The target is a TerB family tellurite resistance protein from Cytophagales.

Target sequence: MKFENRDIFEQIGTLFYAIAAEQHVKPLEVAELKMLISRDWLPRNLDQTKSFVSDETHFILTTLDTLQAAETPARAAFNQFVGFYKLHPEVFTSDLTQRILDTARDITRIFRADNPLDNANLVALKALFSPENVNS

Starting nanobody, numbered sequentially: QVQLVETGGGLVQAGGSLRLSCAASGNIFDFDIDGWFRQAPGKQRELVAAITRDGNTIYADSVKGRFTISRDNTKGSVYLQMNSLKPEDTAVYYCAASNLRRRRGSGLYWGRGTQVTVSS

This is the structural model for those sequences.
């Protein structure tokens, strides 16, 4: 399992792009998404060793720009993340998947008028990350 | 109801400096995150820098080492120190702020923008 942090966090960015892009009636504007991701993914403690975490956030943010410029379809981006996760679930700790879910909920909340608890992508992600799917 | 007001824009020669300021009109809000964005004519708005309540920052690659975002916790004001300015930095600069836990809808408050023009 010798994936670089860049690879993992680009896939996370691909997922966040997909969720945000699917919520819009018109072309996605990533500026607001970047602000939300910066809030959720920058370090929150006083540990002075967090420079590498800032790099991880940068990988997410630059991926958004790339996907927006390419006008990548939201479904394609979502399926790319799901495919990566299914091939390499071991690189996603439970803390990481919970963080992804929390941000995905925030994206859905920001880009819709109300809190749509039954968003199809959120349901799919919860199922994907569920330990019960692994145990069955 | 919350309005953000930018000040400090203007015309400056390349290599020069400007300091932008942003404050909430009539109130001091304790936002979770503050940011500076810019938009050049014909281009999409881009994130320049952001700072969290805890003081953590992120910068666009094009401004790293030249721009510094900071926050005055007592005033609730946010600043962007822009050094070594280049003509490519010419844009309307907007401040933005969010408190996602208190907000429904878009989740961001935006300022009206201030013009920064860097002459060669």
């Amino acid at each position: 399992m010798k994936f670089e942090n860049r690879d993992i966090f680009e896939q996370i960015g691909t997922l966040f792009y997909a969720i945000a892009a699917e919520q819009h009636v018109k072309p996605l504007e990533v500026a607001e998404l970047k602000m939300l991701i910066s809030r959720d993914w920058l370090p929150r403690n006083l540990d002075q060793t967090k420079s590498f975490v800032s790099d991880e956030t940068h990988f997410i943010l630059t991926t958004l720009d790339t996907l927006q410029a390419a006008e990548t379809p939201a479904r394609a981006a979502f399926n790319q993340f799901v495919g990566f996760y299914k091939l390499h679930p071991e690189v996603f700790t439970s803390d990481l998947t919970q963080r992804i879910l929390d941000t995905a909920r925030d994206i859905t909340r920001i880009f819709r008028a109300d809190n749509p608890l039954d968003n199809a992508n959120l349901v799919a992600l919860k199922a994907l990350f569920s330990p019960e799917n692994v145990n069955s | 109801q919350v309005q953000l007001v930018e000040t400090g824009g203007g015309l400056v020669q390349a290599g020069g400096s400007l300091r932008l300021s942003c404050a909430a009109s009539g109130n001091i809000f304790d936002f979770d995150i503050d940011g500076w964005f810019r938009q050049a004519p014909g281009k999409q708005r881009e994130l320049v820098a952001a700072i969290t309540r805890d003081g953590n920052t992120i910068y666009a690659d094009s401004v790293k080492g030249r721009f510094t975002i900071s926050r005055d916790n007592t005033k609730g004001s946010v600043y962007l120190q822009m050094n070594s300015l280049k003509p490519e930095d010419t844009a309307v600069y907007y401040c933005a702020a969010s408190n996602l836990r208190r907000r429904r809808g878009s989740g961001l408050y935006w300022g009206r923008g201030t013009q920064v023009t860097v002459s060669s």

Nothing here is measured experimentally: all structures and binding effects are computational predictions.

Q: If you try I33S+N56G in the binder, what outcome for binding would you anticipate?

A: Essentially no predicted change, so the starting design remains the parent. In CDR1, serine keeps isoleucine's contact with target R39 but loses M35 and S38. In CDR2, glycine gives up a hydrogen bond to the target's P43 backbone. New contacts elsewhere, including binder W110's hydrogen bond to target E32, may compensate.

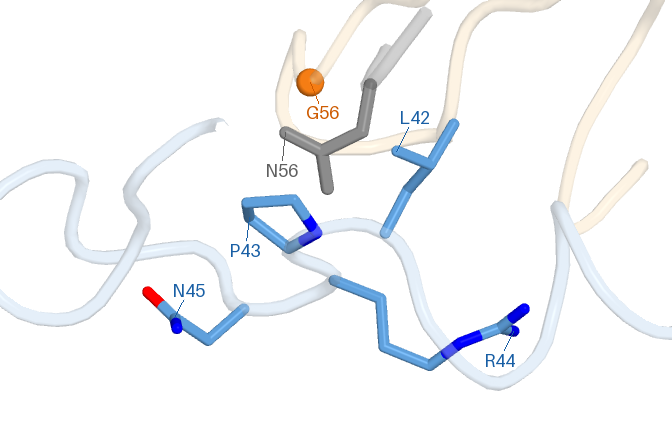
N56G near target L42, P43 and R44, with the old side chain gray, the new one orange and target residues blue. Only one of the repeated predictions is pictured each time, with dashes for its possible hydrogen bonds; some don't hold up in repeat predictions, and the text doesn't count them.

Q: What's the binding outcome of N56I+R104K?

A: A large predicted reduction, with no reliable placement on the target. Isoleucine cannot make asparagine's hydrogen bond to the target's P43 backbone, but neither can the tolerated glycine. CDR3's R104 only grazes target D114, so the old contacts leave this result unexplained.

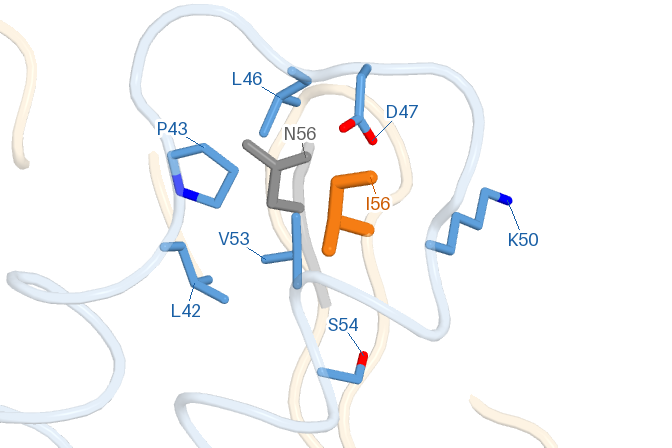
N56I near target L42, P43 and L46.

Q: Should L100Q+L108R be avoided?

A: Yes, predicted binding drops sharply, and the pose becomes uncertain. In the parent's CDR3, L100 rests against target L36, R39 and I110, and L108 against target E32 and M35. Polar and charged replacements probably suit this partly greasy surface poorly.

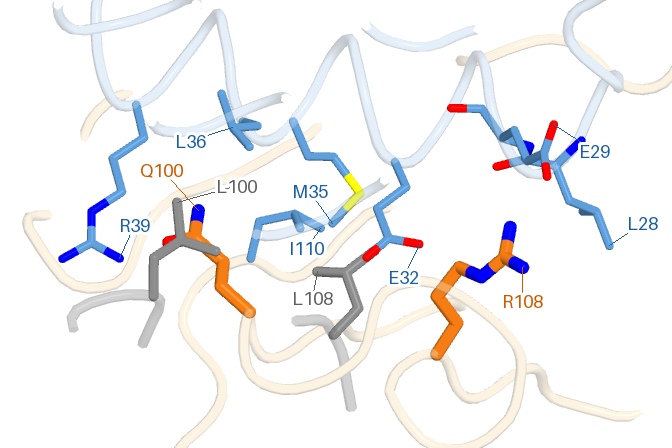
L100Q+L108R near target E32, M35, L36 and I110.

Q: What happens to affinity when D54V+L108Y is introduced?

A: Predicted affinity falls steeply, leaving no dependable pose. Valine removes a CDR2 acid lying against target R44, while tyrosine brings a ring and a hydroxyl to leucine's place beside target E32 and M35. Either substitution could be responsible.

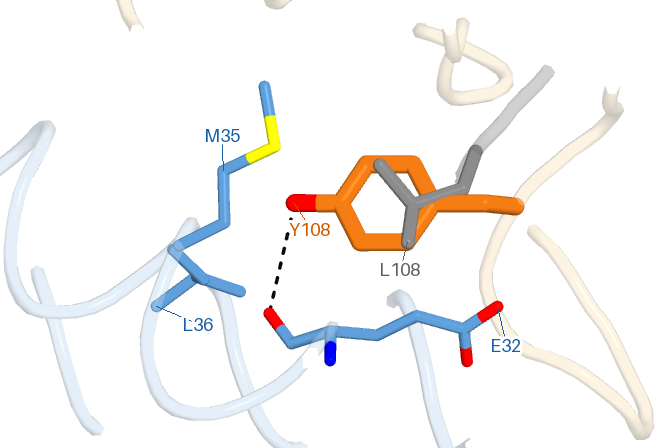
L108Y near target E32, M35 and L36.

Q: If you try D32E+A97D, what would you anticipate?

A: Essentially no predicted change, and the parent stays. The longer CDR1 acid still touches target R39 but loses the salt bridge, so that bond seems dispensable. Binder position 97 in CDR3 merely brushes target M35 before and after, which may explain its tolerance of a charge.

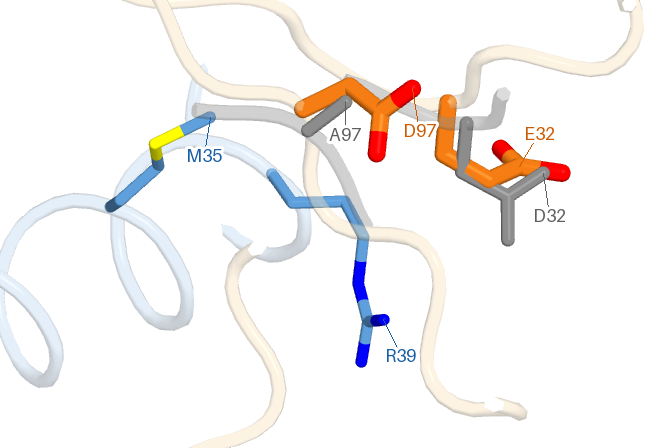
D32E+A97D near target M35 and R39.

Q: What's the binding outcome of T57V+L108K?

A: A large predicted reduction, without a trustworthy complex. The binder's T57, in CDR2, hardly reaches target L42 and S54. Suspicion therefore leans toward lysine, whose charge replaces leucine's nonpolar contact with target M35, despite the acidic target E32 nearby.

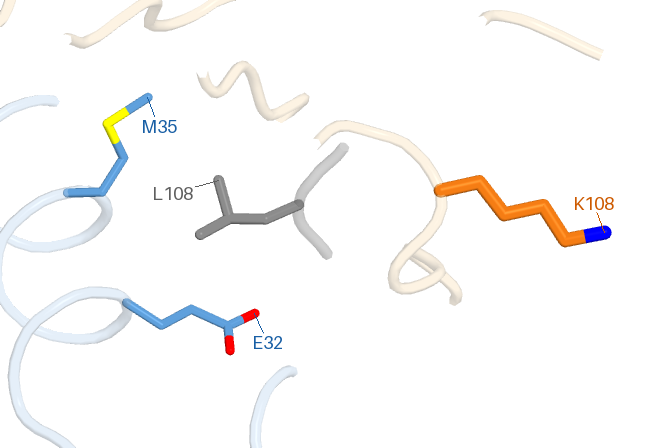
L108K near target E32 and M35, with the variant laid onto the parent's pose.

Q: Should D32L+G35S+L108V be avoided?

A: Yes, predicted binding drops heavily, and the orientation is unresolved. Leucine removes the acid paired with target R39, serine adds a side chain near target M35, and valine shortens the residue touching target E32 and M35. These effects cannot be separated.

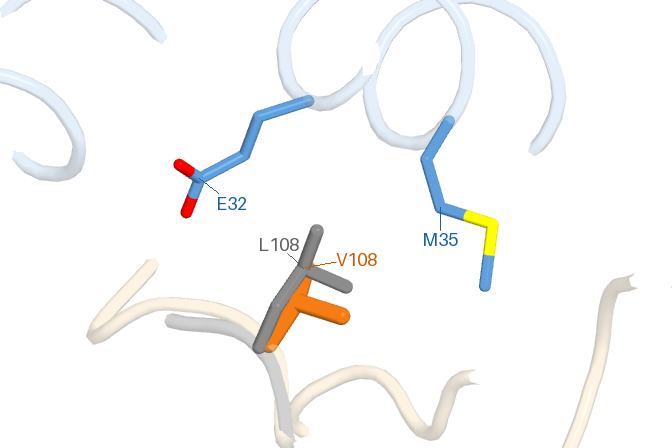
L108V near target E32 and M35, with the variant laid onto the parent's pose.

Q: What happens to affinity when D54E+N56G is introduced?

A: Predicted affinity rises, and this candidate becomes the parent. Where binder D54 lay against target R44, the longer glutamate forms a salt bridge with target R39 and a backbone hydrogen bond to target Q48. Glycine again surrenders the bond to target P43. Glutamate's reach plausibly helps, though D54E is never tested alone.

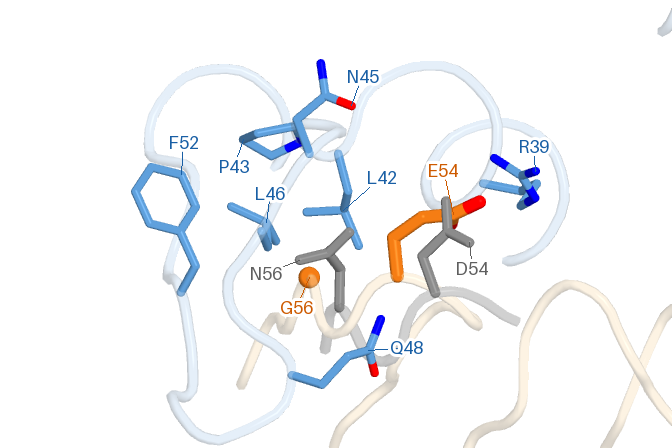
D54E+N56G near target R39, L42, P43 and Q48.

Q: If you try D32N+A96P, what would you anticipate?

A: A steep predicted decline, with no convincing pose. Asparagine keeps aspartate's size but removes its charge beside target R39. Binder A96, at the base of CDR3, scarcely meets target M35, but proline there could distort the backbone.

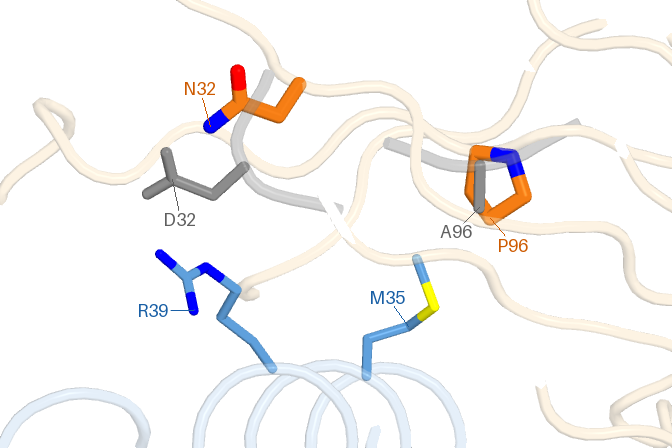
D32N+A96P near target M35 and R39, with the variant laid onto the parent's pose.

Q: What's the binding outcome of R53L+L100Y+L108Y?

A: A large predicted reduction, and the binder cannot be placed reliably. Removing CDR2's R53 should ease repulsion from target R39. However, tyrosines replace both the leucine against target L36 and R39 and the one against target E32 and M35, where their bulk or hydroxyls may fit poorly.

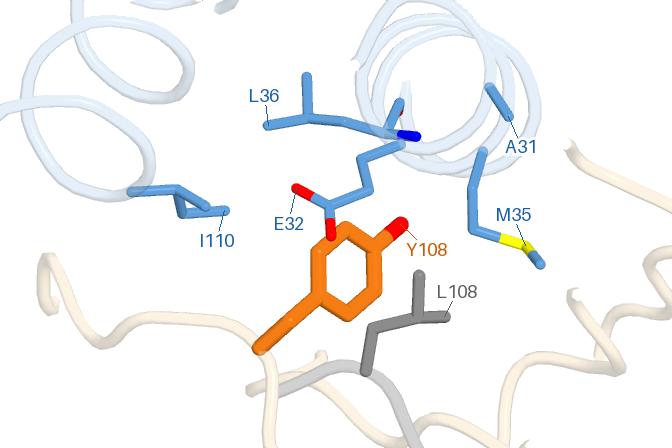
L108Y near target E32, M35 and I110.

Q: Should I33V+A50N+L108F be avoided?

A: No, it greatly boosts predicted binding and gives us a new parent. Valine keeps target M35 and R39 but releases S38, to which CDR2's new N50 makes a hydrogen bond. Phenylalanine retains leucine's contacts with target E32 and M35 and adds I110. Binder A96 also gains contact with target M35, and binder W110 hydrogen-bonds to target E32.

Given the tyrosine candidates, position 108 may favor a ring without a hydroxyl, although no substitution here earns the credit alone.

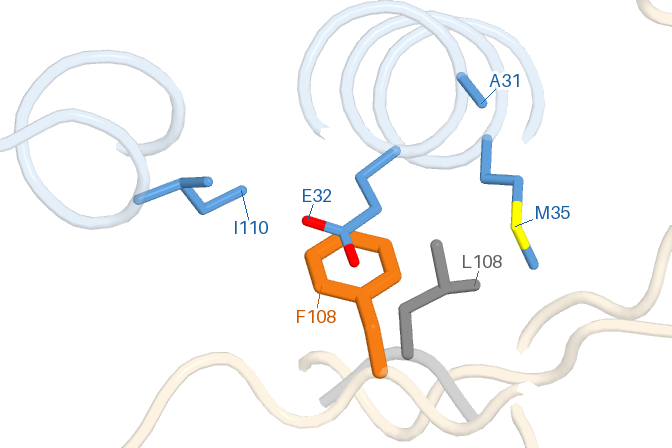
L108F near target A31, E32, M35 and I110.

Q: What happens to affinity when D32P+N50K is introduced?

A: Predicted affinity falls sharply, and the pose is in doubt. Proline eliminates the salt bridge to target R39 and constrains CDR1. Lysine replaces the asparagine bonded to target S38, bringing positive charge toward an already basic stretch. Both plausibly hurt.

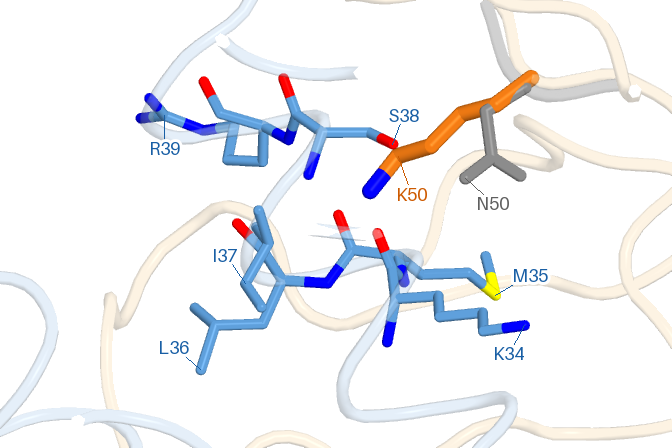
N50K near target K34, S38 and R39, with the variant laid onto the parent's pose.

Q: If you try G56M+A97I+S98V, what would you anticipate?

A: A large predicted decline. Methionine settles against target L42, P43 and L46, where glycine offered little. In CDR3, V98 meets target M35 more fully than serine did, while I97 still only skims it. Binder W110 loses target L28, but the contacts don't explain so large a drop.

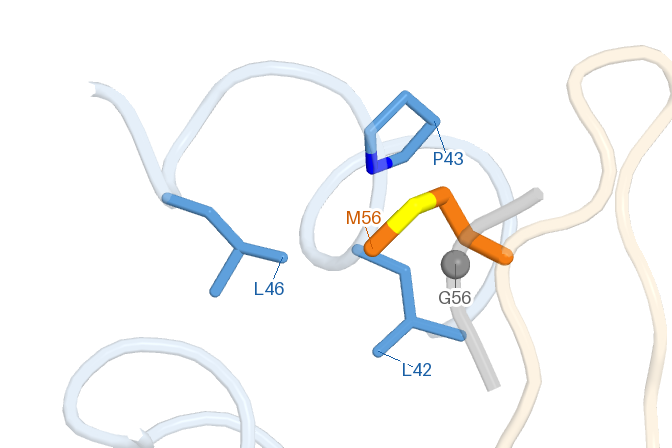
G56M near target L42, P43 and L46.

Q: What's the binding outcome of G56Y+A97V?

A: No meaningful predicted shift, so the parent stays. Tyrosine turns glycine's glancing contact into packing against target L42 and P43, perhaps offset by binder E54 losing target R44. V97 remains peripheral to target M35. Position 56 evidently has room for a large side chain.

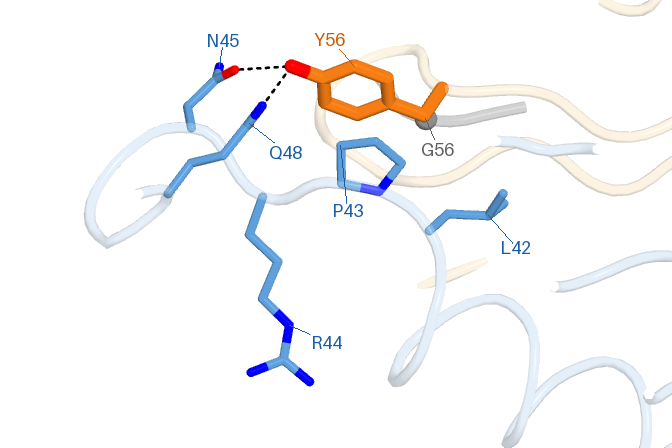
G56Y near target L42, P43 and R44.

Q: Should D32R+T52D be avoided?

A: Yes, predicted binding drops severely, with no credible pose. Arginine replaces the salt bridge to target R39 with a likely repulsion. Aspartate puts a charge where CDR2's threonine leans on the nonpolar target L42. Either mismatch might suffice.

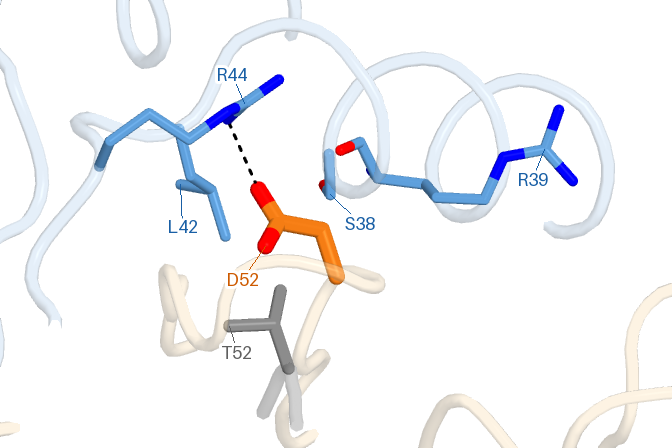
T52D near target S38, R39 and L42.

Q: What happens to affinity when S98F+G107S is introduced?

A: Predicted affinity rises, and both substitutions are kept. Where S98 only brushed target M35, phenylalanine lies across M35, L36 and R39. CDR3's S107 reaches target I110, whereas glycine had no steady contact. Binder L100 adds target D106, and binder W110 adds target M35. Fuller coverage of this helical surface probably underlies the pair's gain.

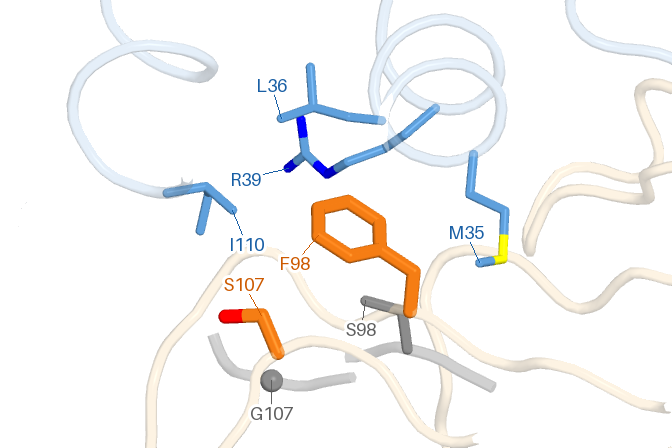
S98F+G107S near target M35, L36, R39 and I110.

This last candidate is the best overall, with a confidently modelled interface and far better predicted binding than the start. It carries I33V+A50N+D54E+N56G+S98F+G107S+L108F.

Final sequence: QVQLVETGGGLVQAGGSLRLSCAASGNIFDFDVDGWFRQAPGKQRELVANITREGGTIYADSVKGRFTISRDNTKGSVYLQMNSLKPEDTAVYYCAAFNLRRRRGSSFYWGRGTQVTVSS

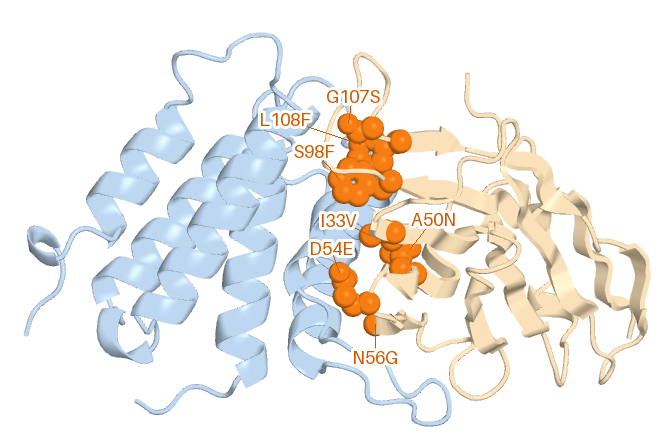
The final complex, with the target pale blue, the binder pale orange and side chains differing from the start as orange spheres.

So what does this target want? The predictions favor nonpolar coverage of its helical surface around M35, L36 and I110, supplied by binder F98, L100 and F108, with V33, F37 and W110 also surrounding M35. Binder T52 and I58 cover target L42, and L47 rests against target K34.

Around that core, they favor acids at binder positions 32 and 54, beside target R39 and R44. In the final model, D32 holds the salt bridge, while E54 lies against R44 and makes a backbone hydrogen bond with target N45. Binder N50, D61 and W110 supply hydrogen bonds to target S38, H58 and E32, respectively. Glycine suffices at binder position 56.

The predictions disfavor candidates that lose the acid at binder position 32, put charge at 50 or 52, replace L100 with glutamine or tyrosine, or place arginine, lysine, valine or tyrosine at 108. Because every substitution comes with others, these preferences remain inferences.